The target was the ribbon-helix-helix domain antitoxin of a Sutterellaceae toxin-antitoxin system.

Target sequence (possibly one domain of the protein): MRRDLVTQVIVEWADGEVDNFATPFEAERYINAMLDELDVPTRAWLEDMAGNKKWDYDIVEDDDGVIRLID

Starting antibody Fv, numbered sequentially along each chain: VH: EVQLVQSGAEVKKPGSSVKVSCKASGGSFRKSFFSWVRQAPGQGLEWMGAIMVLIDFINYAQKFQGRVTITADESTSTAYMELSSLRSEDTAVYYCARRGTKEEPGAYWGQGTLVTVSS VL: NFMLTQPHSVSESPGKTVTISCTRSSGKIGSYQVQWYQQRPGSAPTTVIYETNKRPSGVPDRFSGSIDSSSNSASLTISGLKTEDEADYYCQSHDVVLNAKVFGGGTKLTVL

Predicted starting complex, target first:
């Protein structure tokens, strides 16, 4: 598997825990399902498999109260 | 209030397997994130792996890949860790830990399960 | 992957201040939040610091956490040291490459 073709969405929560997701869509689904348990994450970004940060996401709440990751 | 109660101490022979249980009460088991951490006598904490119950996502520490199996049973609110091909170096206290919540941050830890591997 | 290095032991007198360091071997310490756990003999660990510098309910405000980017380390500081603070202390961070939690080697705090 080529490492440069694999990236992960990293989500950091208020409790200090960090979770990895394959896509921002999967991260958004988990974030919104866990709001009552974990609240809104503090940061989210994209990393390659070498741990290099490629992109920060803005964490916003849309008009329907859904948390989105915006690049 | 989340509470984690682990199965009792076990004595095992080299080459066998052990399955440690971690029964959770309080909170939402379905939304739980459990880690398994061990501590050899006089040594530090060593992360073994974790499960995100909601999405059935399981991740293992590289050192234990192929020997450890982590599962969860929603019907009994119990997480499990099974370690196979036991060696004397696997003698340790095994802990389960549940991720904290926004209302009570910080991990909740089970009481630990001593597993002794001796010939 | 990386290691988190802590001093093996520290000691200090009651009423004084102690600082326990946690140095990351590669990558930046500030890239991920750091947790600190207290473990008294014969007991499971308990969280004393989460999200680098926040305290769970019930943890005294004399416990504090910080980051020092220049030394690439996190620190746990305990002021007004009490004999009940005598315990082992572990830092913990996340390894994204391995998708794993990494613990420091632990520090035994002795209160004399």
């Amino acid at each position: 598997m080529r490492r440069d073709l694999v990236t992960q969405v990293i989500v950091e929560w208020a409790d200090g825990e960090v979770d990895n997701f394959a896509t921002p869509f999967e991260a958004e689904r988990y974030i919104n399902a866990m709001l009552d348990e974990l609240d809104v994450p503090t940061r989210a970004w994209l990393e390659d498999m070498a741990g290099n940060k490629k992109w920060d996401y803005d964490i916003v709440e849309d008009d329907d109260g859904v948390i989105r990751l915006i690049d | 209030e989340v509470q984690l109660v682990q199965s009792g101490a076990e004595v095992k022979k080299p080459g066998s397997s052990v399955k440690v249980s971690c029964k959770a009460s309080g909170g939402s088991f379905r939304k739980s994130f459990f880690s398994w951490v061990r501590q050899a006598p006089g040594q530090g904490l060593e992360w073994m792996g974790a499960i995100m119950v909601l999405i059935d996502f399981i991740n293992y520490a590289q050192k234990f890949q192929g020997r450890v199996t982590i599962t969860a049973d929603e019907s009994t609110s119990t997480a499990y860790m099974e370690l196979s091909s036991l060696r004397s170096e696997d003698t340790a206290v095994y802990y389960c830990a549940r991720r904290g919540t926004k209302e009570e941050p910080g991990a909740y830890w089970g009481q630990g399960t001593l597993v002794t591997v001796s010939s | 992957n990386f290691m988190l290095t802590q001093p093996h032991s520290v000691s200090e007198s009651p009423g004084k201040t102690v600082t326990i360091s946690c140095t990351r071997s590669s990558g930046k310490i500030g890239s991920y939040q750091v947790q600190w756990y207290q473990q008294r003999p014969g007991s499971a660990p308990t969280t004393v610091i989460y999200e680098t510098n926040k305290r769970p309910s019930g943890v005294p405000d004399r416990f504090s956490g910080s980051i020092d980017s220049s030394s690439n380390s996190a620190s746990l500081t305990i002021s007004g040291l009490k004999t009940e603070d005598e315990a082992d202390y572990y830092c913990q961070s996340h390894d994204v490459v391995l998708n794993a939690k990494v613990f420091g080697g632990g520090t035994k705090l002795t209160v004399l």

Structures and outcomes alike were computed, not measured, so every call rests on a prediction.

## Design 1: light-chain V96A

Light-chain V96, in CDR-L3, lay against target I10 and E47, and its backbone hydrogen-bonded to target N20. Introducing V96A kept the predicted affinity about the same, and the starting sequence remained the current lead.

Alanine gave up the packing, but its backbone bonded to both target Q8 and N20, which may have offset the loss. Elsewhere, heavy-chain R99 lost its contacts with target W13 and D15.

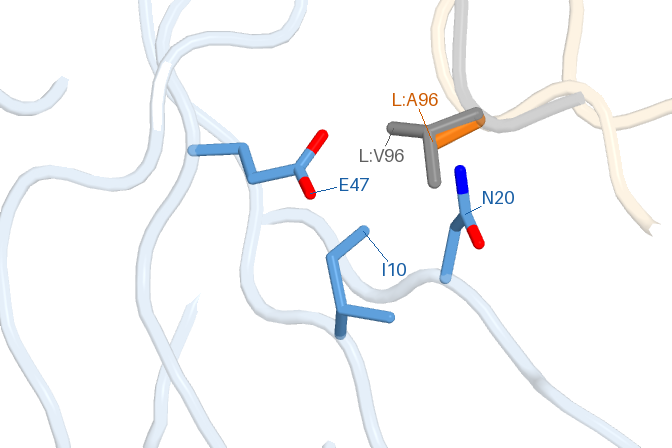
Light-chain V96A, with the old side chain in gray, the new one in orange and target I10, N20 and E47 in blue. Dashes in these pictures mark polar contacts in a single prediction; the discussion ignores those that don't recur across predictions.

## Design 2: light-chain Q33S

In CDR-L1, light-chain Q33 hydrogen-bonded to target E12 and rested on target G16. Q33S was evaluated for its effect on predicted binding, and the call was favorable, making this the current lead.

Serine stayed against target G16 and bonded to its backbone, giving up the bond to E12. A short side chain probably fitted better where the antibody approached this glycine.

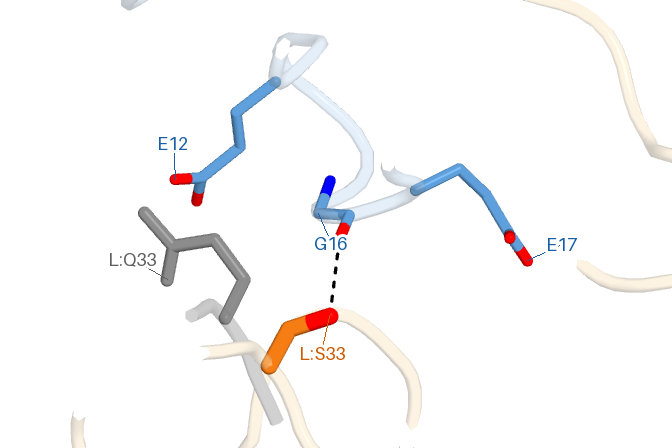
Light-chain Q33S beside target E12, G16 and E17.

## Design 3: heavy-chain S28N + light-chain V96T

Heavy-chain S28, in CDR-H1, only grazed target E37. Light-chain V96 now touched target I10, with backbone bonds to Q8 and N20. Predicted binding under S28N + V96T was greatly improved, and both substitutions entered the current lead.

The asparagine remained just as peripheral. Threonine kept valine's contacts and also packed against and hydrogen-bonded to target E47. Since it offers a hydroxyl on a valine-like shape, it seemed the likelier contributor, although neither substitution was made alone.

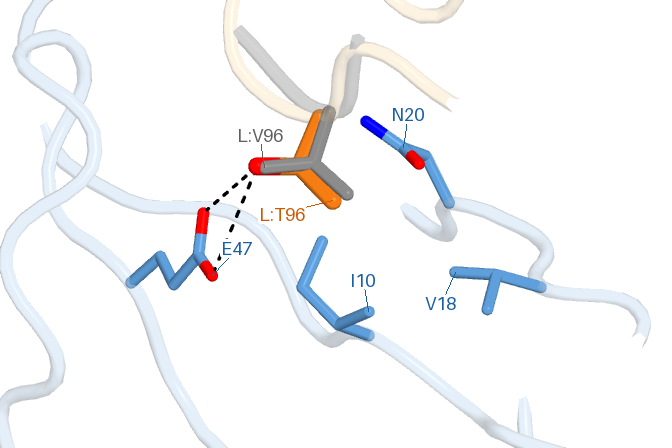
Light-chain V96T with target I10, V18, N20 and E47.

## Design 4: light-chain S33A

Light-chain S33 sat against target G16 and bonded to its backbone. After S33A, modelled binding was essentially unchanged, and the current lead kept serine.

Alanine still touched target G16, while light-chain E51 picked up a bond to that backbone. Small size may therefore have mattered more than the hydroxyl.

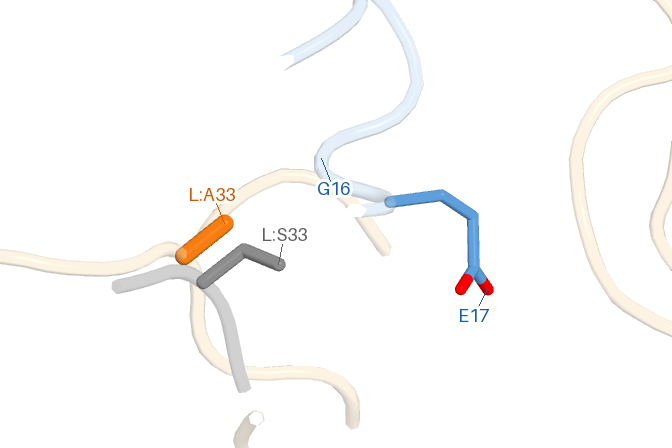
Light-chain S33A next to target G16 and E17.

## Design 5: light-chain T96S + K101H

Both positions lay in CDR-L3: light-chain T96 contacted target I10 and E47, and light-chain K101 formed a salt bridge with target E17. Introducing T96S + K101H lowered the predicted affinity, and neither was kept.

Serine retained the hydrogen bonds but lost the packing. Histidine, shorter than lysine and mostly uncharged, hardly reached target E17, which paired with heavy-chain R99 instead. Either the missing methyl or the missing charge could have been responsible.

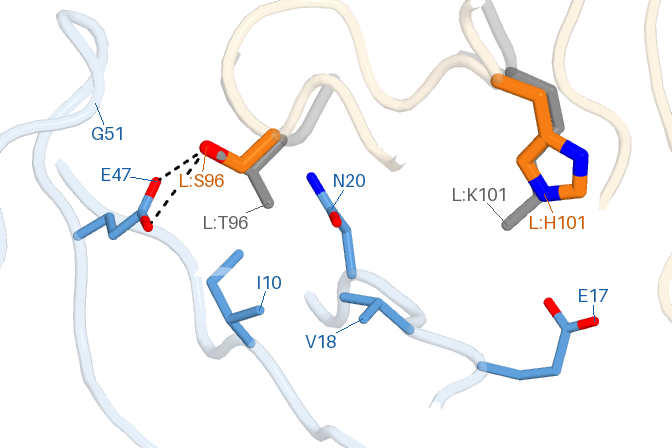
Light-chain T96S + K101H among target I10, E17, N20 and E47.

## Design 6: light-chain T96G

Light-chain T96 met target I10 and E47 with its side chain, and Q8 and N20 with its backbone. The computed call on T96G was strongly unfavorable, so the current lead stood.

Only the backbone bonds survived at this position. Glycine left nothing to cover the target's strands, and its flexibility may also have loosened CDR-L3.

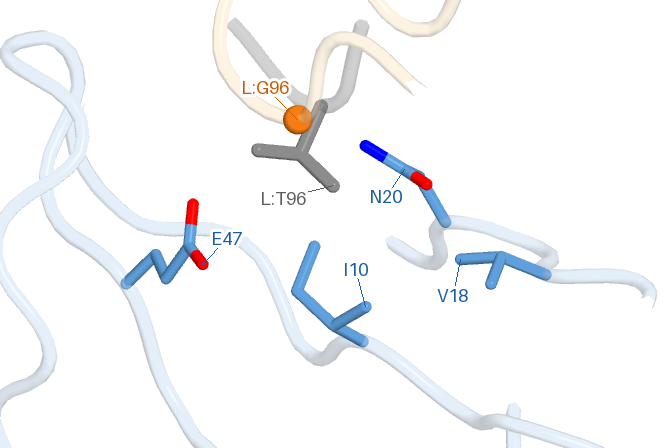
Light-chain T96G facing target I10, V18, N20 and E47.

## Design 7: light-chain T96M

This substitution replaced light-chain T96, a hydrogen-bond partner of target E47, with a longer, nonpolar residue. Predicted binding under T96M was impaired, and threonine stayed.

Methionine lay across target I10, V18 and N20 but lost E47 and the backbone bond to N20. Light-chain H94 also lost its bond to target N20, suggesting that the extra bulk disturbed neighboring polar contacts.

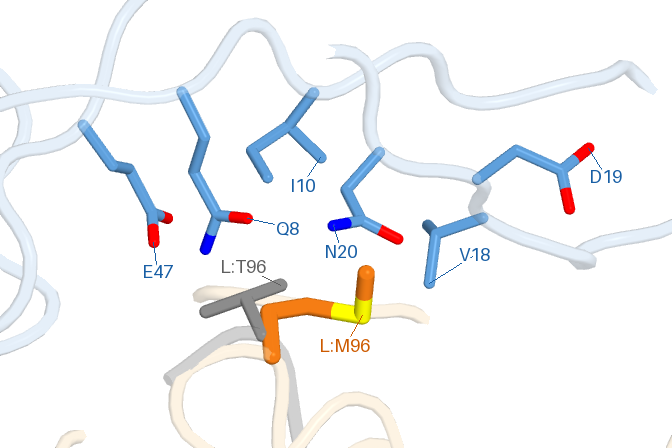
Light-chain T96M amid target Q8, I10, V18, N20 and E47.

## Design 8: heavy-chain K102R + light-chain N99G

Heavy-chain K102, in CDR-H3, ran along target D36 to D39 at the end of a helix and bonded to the backbones of target L35 and E37. Light-chain N99, in CDR-L3, touched target N20. After K102R + N99G, computed binding was reduced, and the pair was dropped.

Arginine bonded to the backbone of target D36 in place of L35. Glycine scarcely met target N20, which also lost its bond from light-chain H94. That thinner contact was a plausible cause, but the two effects could not be separated.

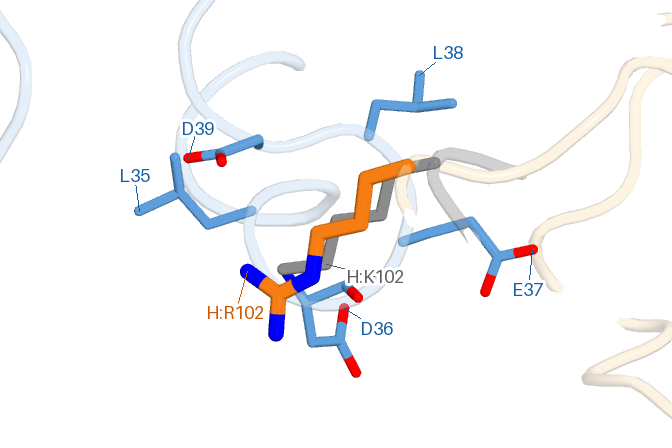
Heavy-chain K102R along target L35 to D39.

## Design 9: heavy-chain F33T

Heavy-chain F33, in CDR-H1, made only glancing contact with target D19. Introducing F33T raised the predicted affinity, and this design became the current lead.

Threonine merely brushed target Y30, so its own contacts did not explain the gain. Light-chain Q35 and E51 newly touched target G16 and A14, respectively; removing the ring may have let the Fv settle differently.

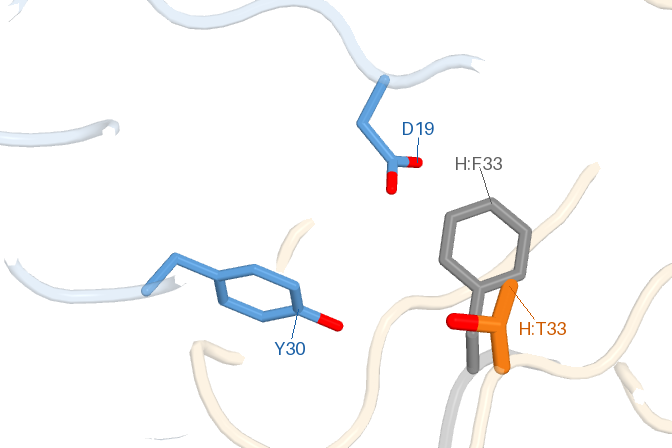
Heavy-chain F33T near target D19 and Y30.

## Design 10: light-chain Y32W

Light-chain Y32, in CDR-L1, leaned on target W45 and hydrogen-bonded to E47. Y32W was judged neutral for predicted binding and was not carried forward.

Tryptophan lost that bond but covered target I10 and V18 as well as W45. Broader nonpolar contact may have compensated, alongside a reshuffling of hydrogen bonds around target N20.

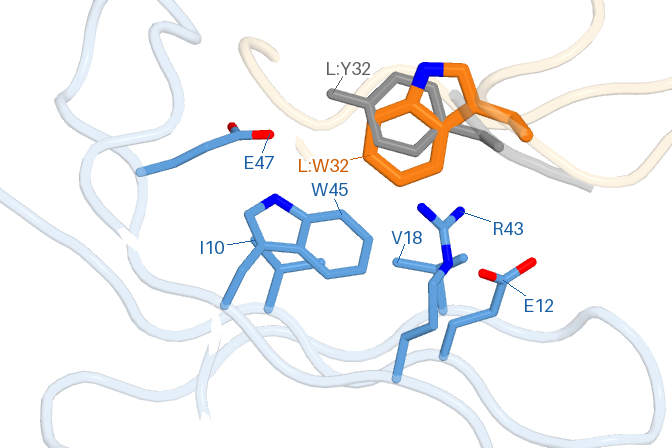
Light-chain Y32W with target I10, V18, W45 and E47.

## Design 11: heavy-chain M52L + light-chain V97M

Heavy-chain M52, in CDR-H2, contacted target D19, F21 and Y30, while light-chain V97, in CDR-L3, touched target A50. Modelled binding under M52L + V97M was preserved, leaving the current lead in place.

Leucine retained only target Y30, whereas the new methionine reached both A50 and G51 in a target loop. Both positions may have been tolerant, or a loss and a gain may have canceled.

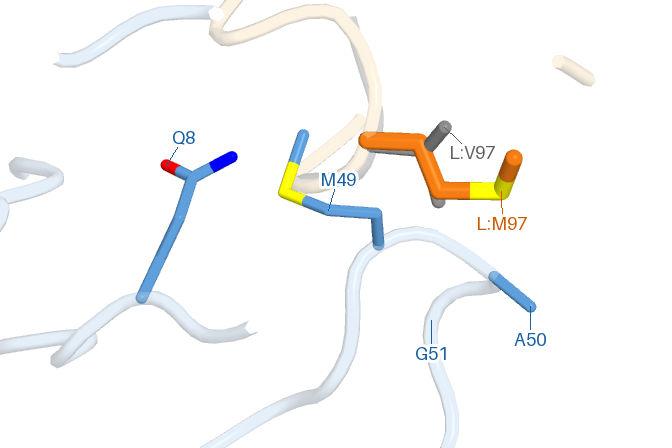
Light-chain V97M beside target M49, A50 and G51.

## Design 12: heavy-chain K102S

Heavy-chain K102 lay along target D36 to D39, with a backbone-to-backbone bond to E37. After K102S, predicted binding was about the same, and lysine was retained.

Serine kept that bond and packed only against target L38. Despite its acidic surroundings, the lysine had formed no salt bridge, so the backbone probably supplied the useful contact.

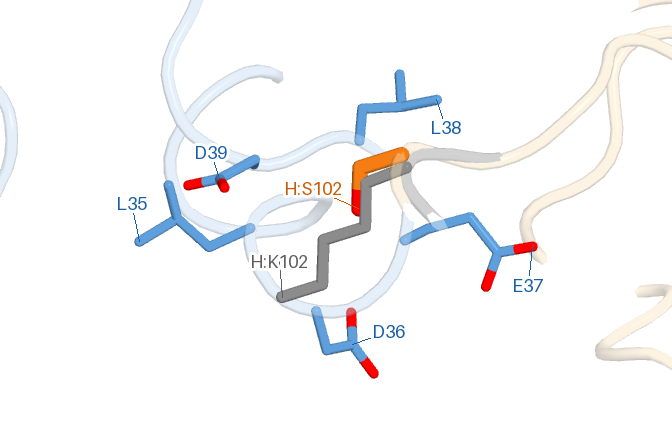
Heavy-chain K102S alongside target L35 to D39.

## Design 13: light-chain Y50H

Light-chain Y50, a framework residue, rested against D15 in a target loop. Introducing Y50H left the expected affinity roughly level, and the current lead did not change.

Histidine hydrogen-bonded to the backbone of target D15, apparently an even trade for tyrosine's packing.

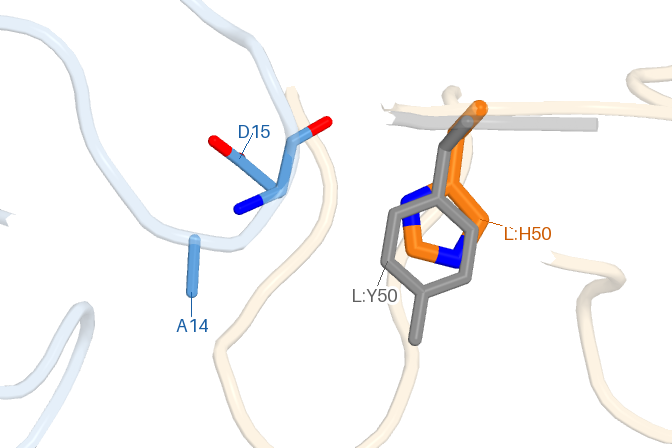
Light-chain Y50H by target A14 and D15.

## Design 14: light-chain T96I

Light-chain T96 touched target I10 and hydrogen-bonded to E47. T96I was evaluated for predicted binding, and the call was unfavorable, so it was set aside.

Isoleucine kept both backbone bonds and contacted target I10 and V18, but not E47; light-chain H94 again lost its bond to target N20. Sharing threonine's branched shape seemed insufficient with more bulk and no hydroxyl.

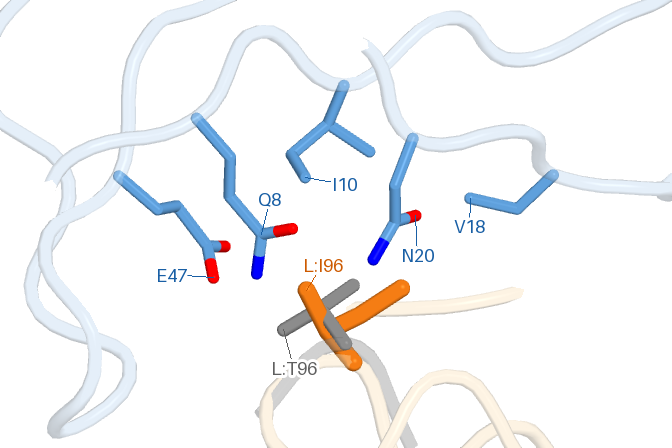
Light-chain T96I with target Q8, I10, V18, N20 and E47.

## Design 15: heavy-chain K31L + light-chain S33K

Heavy-chain K31, in CDR-H1, engaged the target helix through a salt bridge to D36, a bond to the A33 backbone and packing against M34 and E37. Light-chain S33 bonded to the backbone of target G16. Computed binding under K31L + S33K was impaired, and neither was adopted.

Leucine kept the packing but lost both polar contacts. The new lysine lay against target E12 and G16 without a salt bridge or hydrogen bond. Lost charge pairing at one site and crowding at the other could each have contributed.

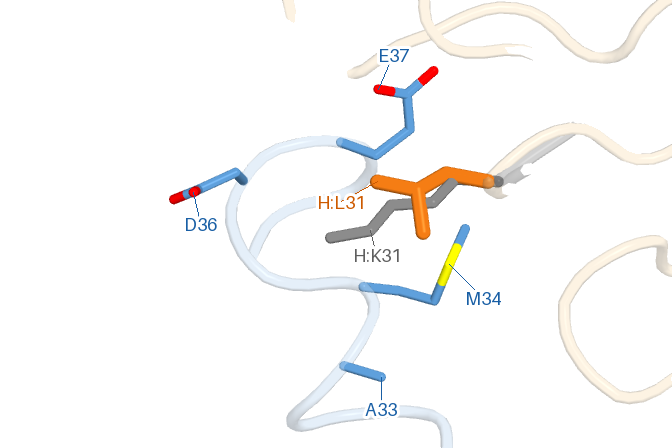
Heavy-chain K31L against target A33, M34, D36 and E37.

## Design 16: light-chain T96L

Light-chain T96 held hydrogen bonds to target Q8, N20 and E47. After T96L, predicted binding was reduced, and the current lead stood.

Leucine touched target I10 and V18 but made none of those bonds. As with methionine and isoleucine, the bond from light-chain H94 to target N20 disappeared, consistent with limited room for a large nonpolar group.

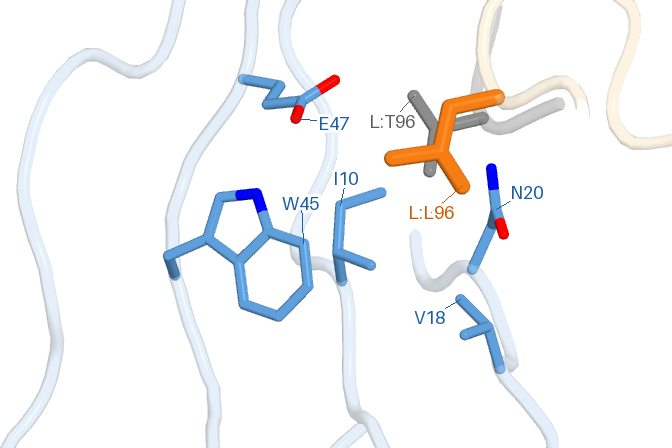
Light-chain T96L near target I10, V18, N20 and E47.

## Design 17: heavy-chain I55D + light-chain T96P

Heavy-chain I55, in CDR-H2, rested on target Y30, and light-chain T96 engaged target Q8, I10, N20 and E47. Introducing I55D + T96P lowered the modelled affinity, and both were discarded.

Aspartate still touched target Y30 and gained a salt bridge to R29. Proline lost target I10 and the bonds to Q8 and E47, in keeping with its lack of a backbone NH or hydroxyl. Those losses may have dominated, but the aspartate's own effect remained unknown.

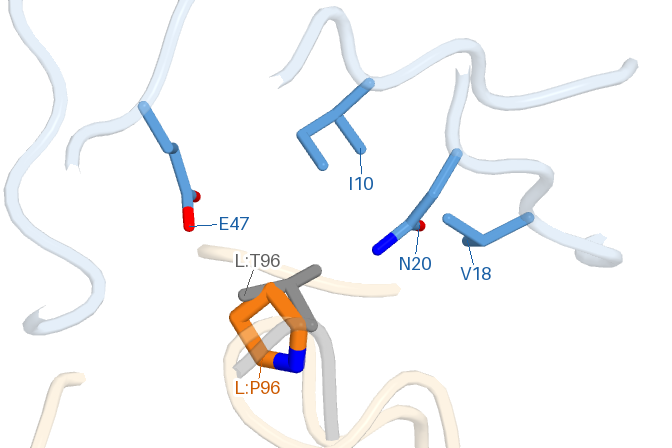
Light-chain T96P opposite target I10, V18, N20 and E47.

## Design 18: heavy-chain L54I + light-chain S31T

Heavy-chain L54, in CDR-H2, covered Y30 and M34 on the target helix, and light-chain S31, in CDR-L1, bonded through its backbone to target R43. The call on predicted binding for L54I + S31T was unfavorable, and the pair was not kept.

Both new residues reproduced the old contacts. Elsewhere, light-chain Q35 left target G16 and light-chain K101 gained a bond to the target V18 backbone. These changes gave no clear explanation.

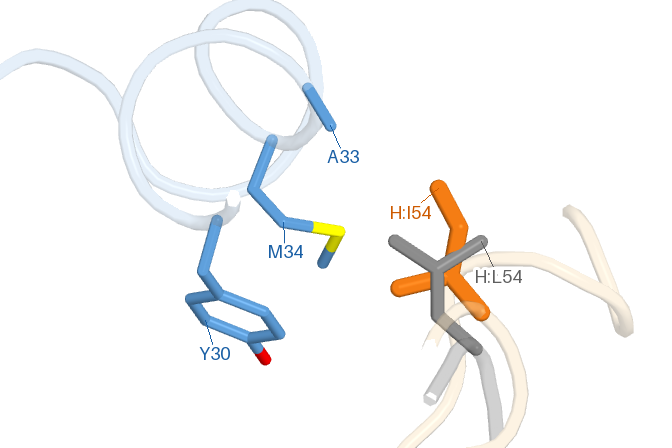
Heavy-chain L54I with target Y30, A33 and M34.

## Final design and what the predictions favor

The best of the series was design 9, carrying heavy-chain S28N + F33T and light-chain Q33S + V96T. Its predicted binding was far better than that of the starting Fv, and its interface was modelled with confidence.

Final sequence: VH: EVQLVQSGAEVKKPGSSVKVSCKASGGNFRKSTFSWVRQAPGQGLEWMGAIMVLIDFINYAQKFQGRVTITADESTSTAYMELSSLRSEDTAVYYCARRGTKEEPGAYWGQGTLVTVSS VL: NFMLTQPHSVSESPGKTVTISCTRSSGKIGSYSVQWYQQRPGSAPTTVIYETNKRPSGVPDRFSGSIDSSSNSASLTISGLKTEDEADYYCQSHDTVLNAKVFGGGTKLTVL

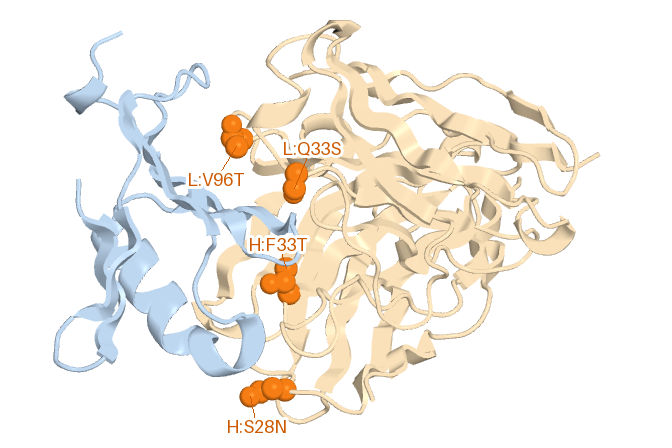
The whole final complex, with the target in pale blue, the binder in pale orange and side chains that differ from the start as orange spheres.

The predictions favor threonine at light-chain 96, where it can pack against target I10, hydrogen-bond to E47 and keep backbone bonds to Q8 and N20. They also favor a small residue, serine or alanine, at light-chain 33 against target G16, and threonine over phenylalanine at heavy-chain 33.

In the modelled interface, basic residues meet the target's acids: heavy-chain K31 pairs with target D36, heavy-chain R98 with target E37, heavy-chain R99 with target D15 and D19, and light-chain K101 with target E17. Nonpolar heavy-chain M52, L54 and I55 cover target Y30. These features look worth keeping, though none was varied alone. There is more freedom at light-chain 32 (tyrosine or tryptophan), light-chain 50 (tyrosine or histidine) and heavy-chain 102 (lysine or serine).

The predictions argue most strongly against glycine at light-chain 96, and also against methionine, isoleucine or leucine there. On the weaker evidence of paired substitutions, they discourage serine or proline at that position and the removal of charge from heavy-chain K31 or light-chain K101.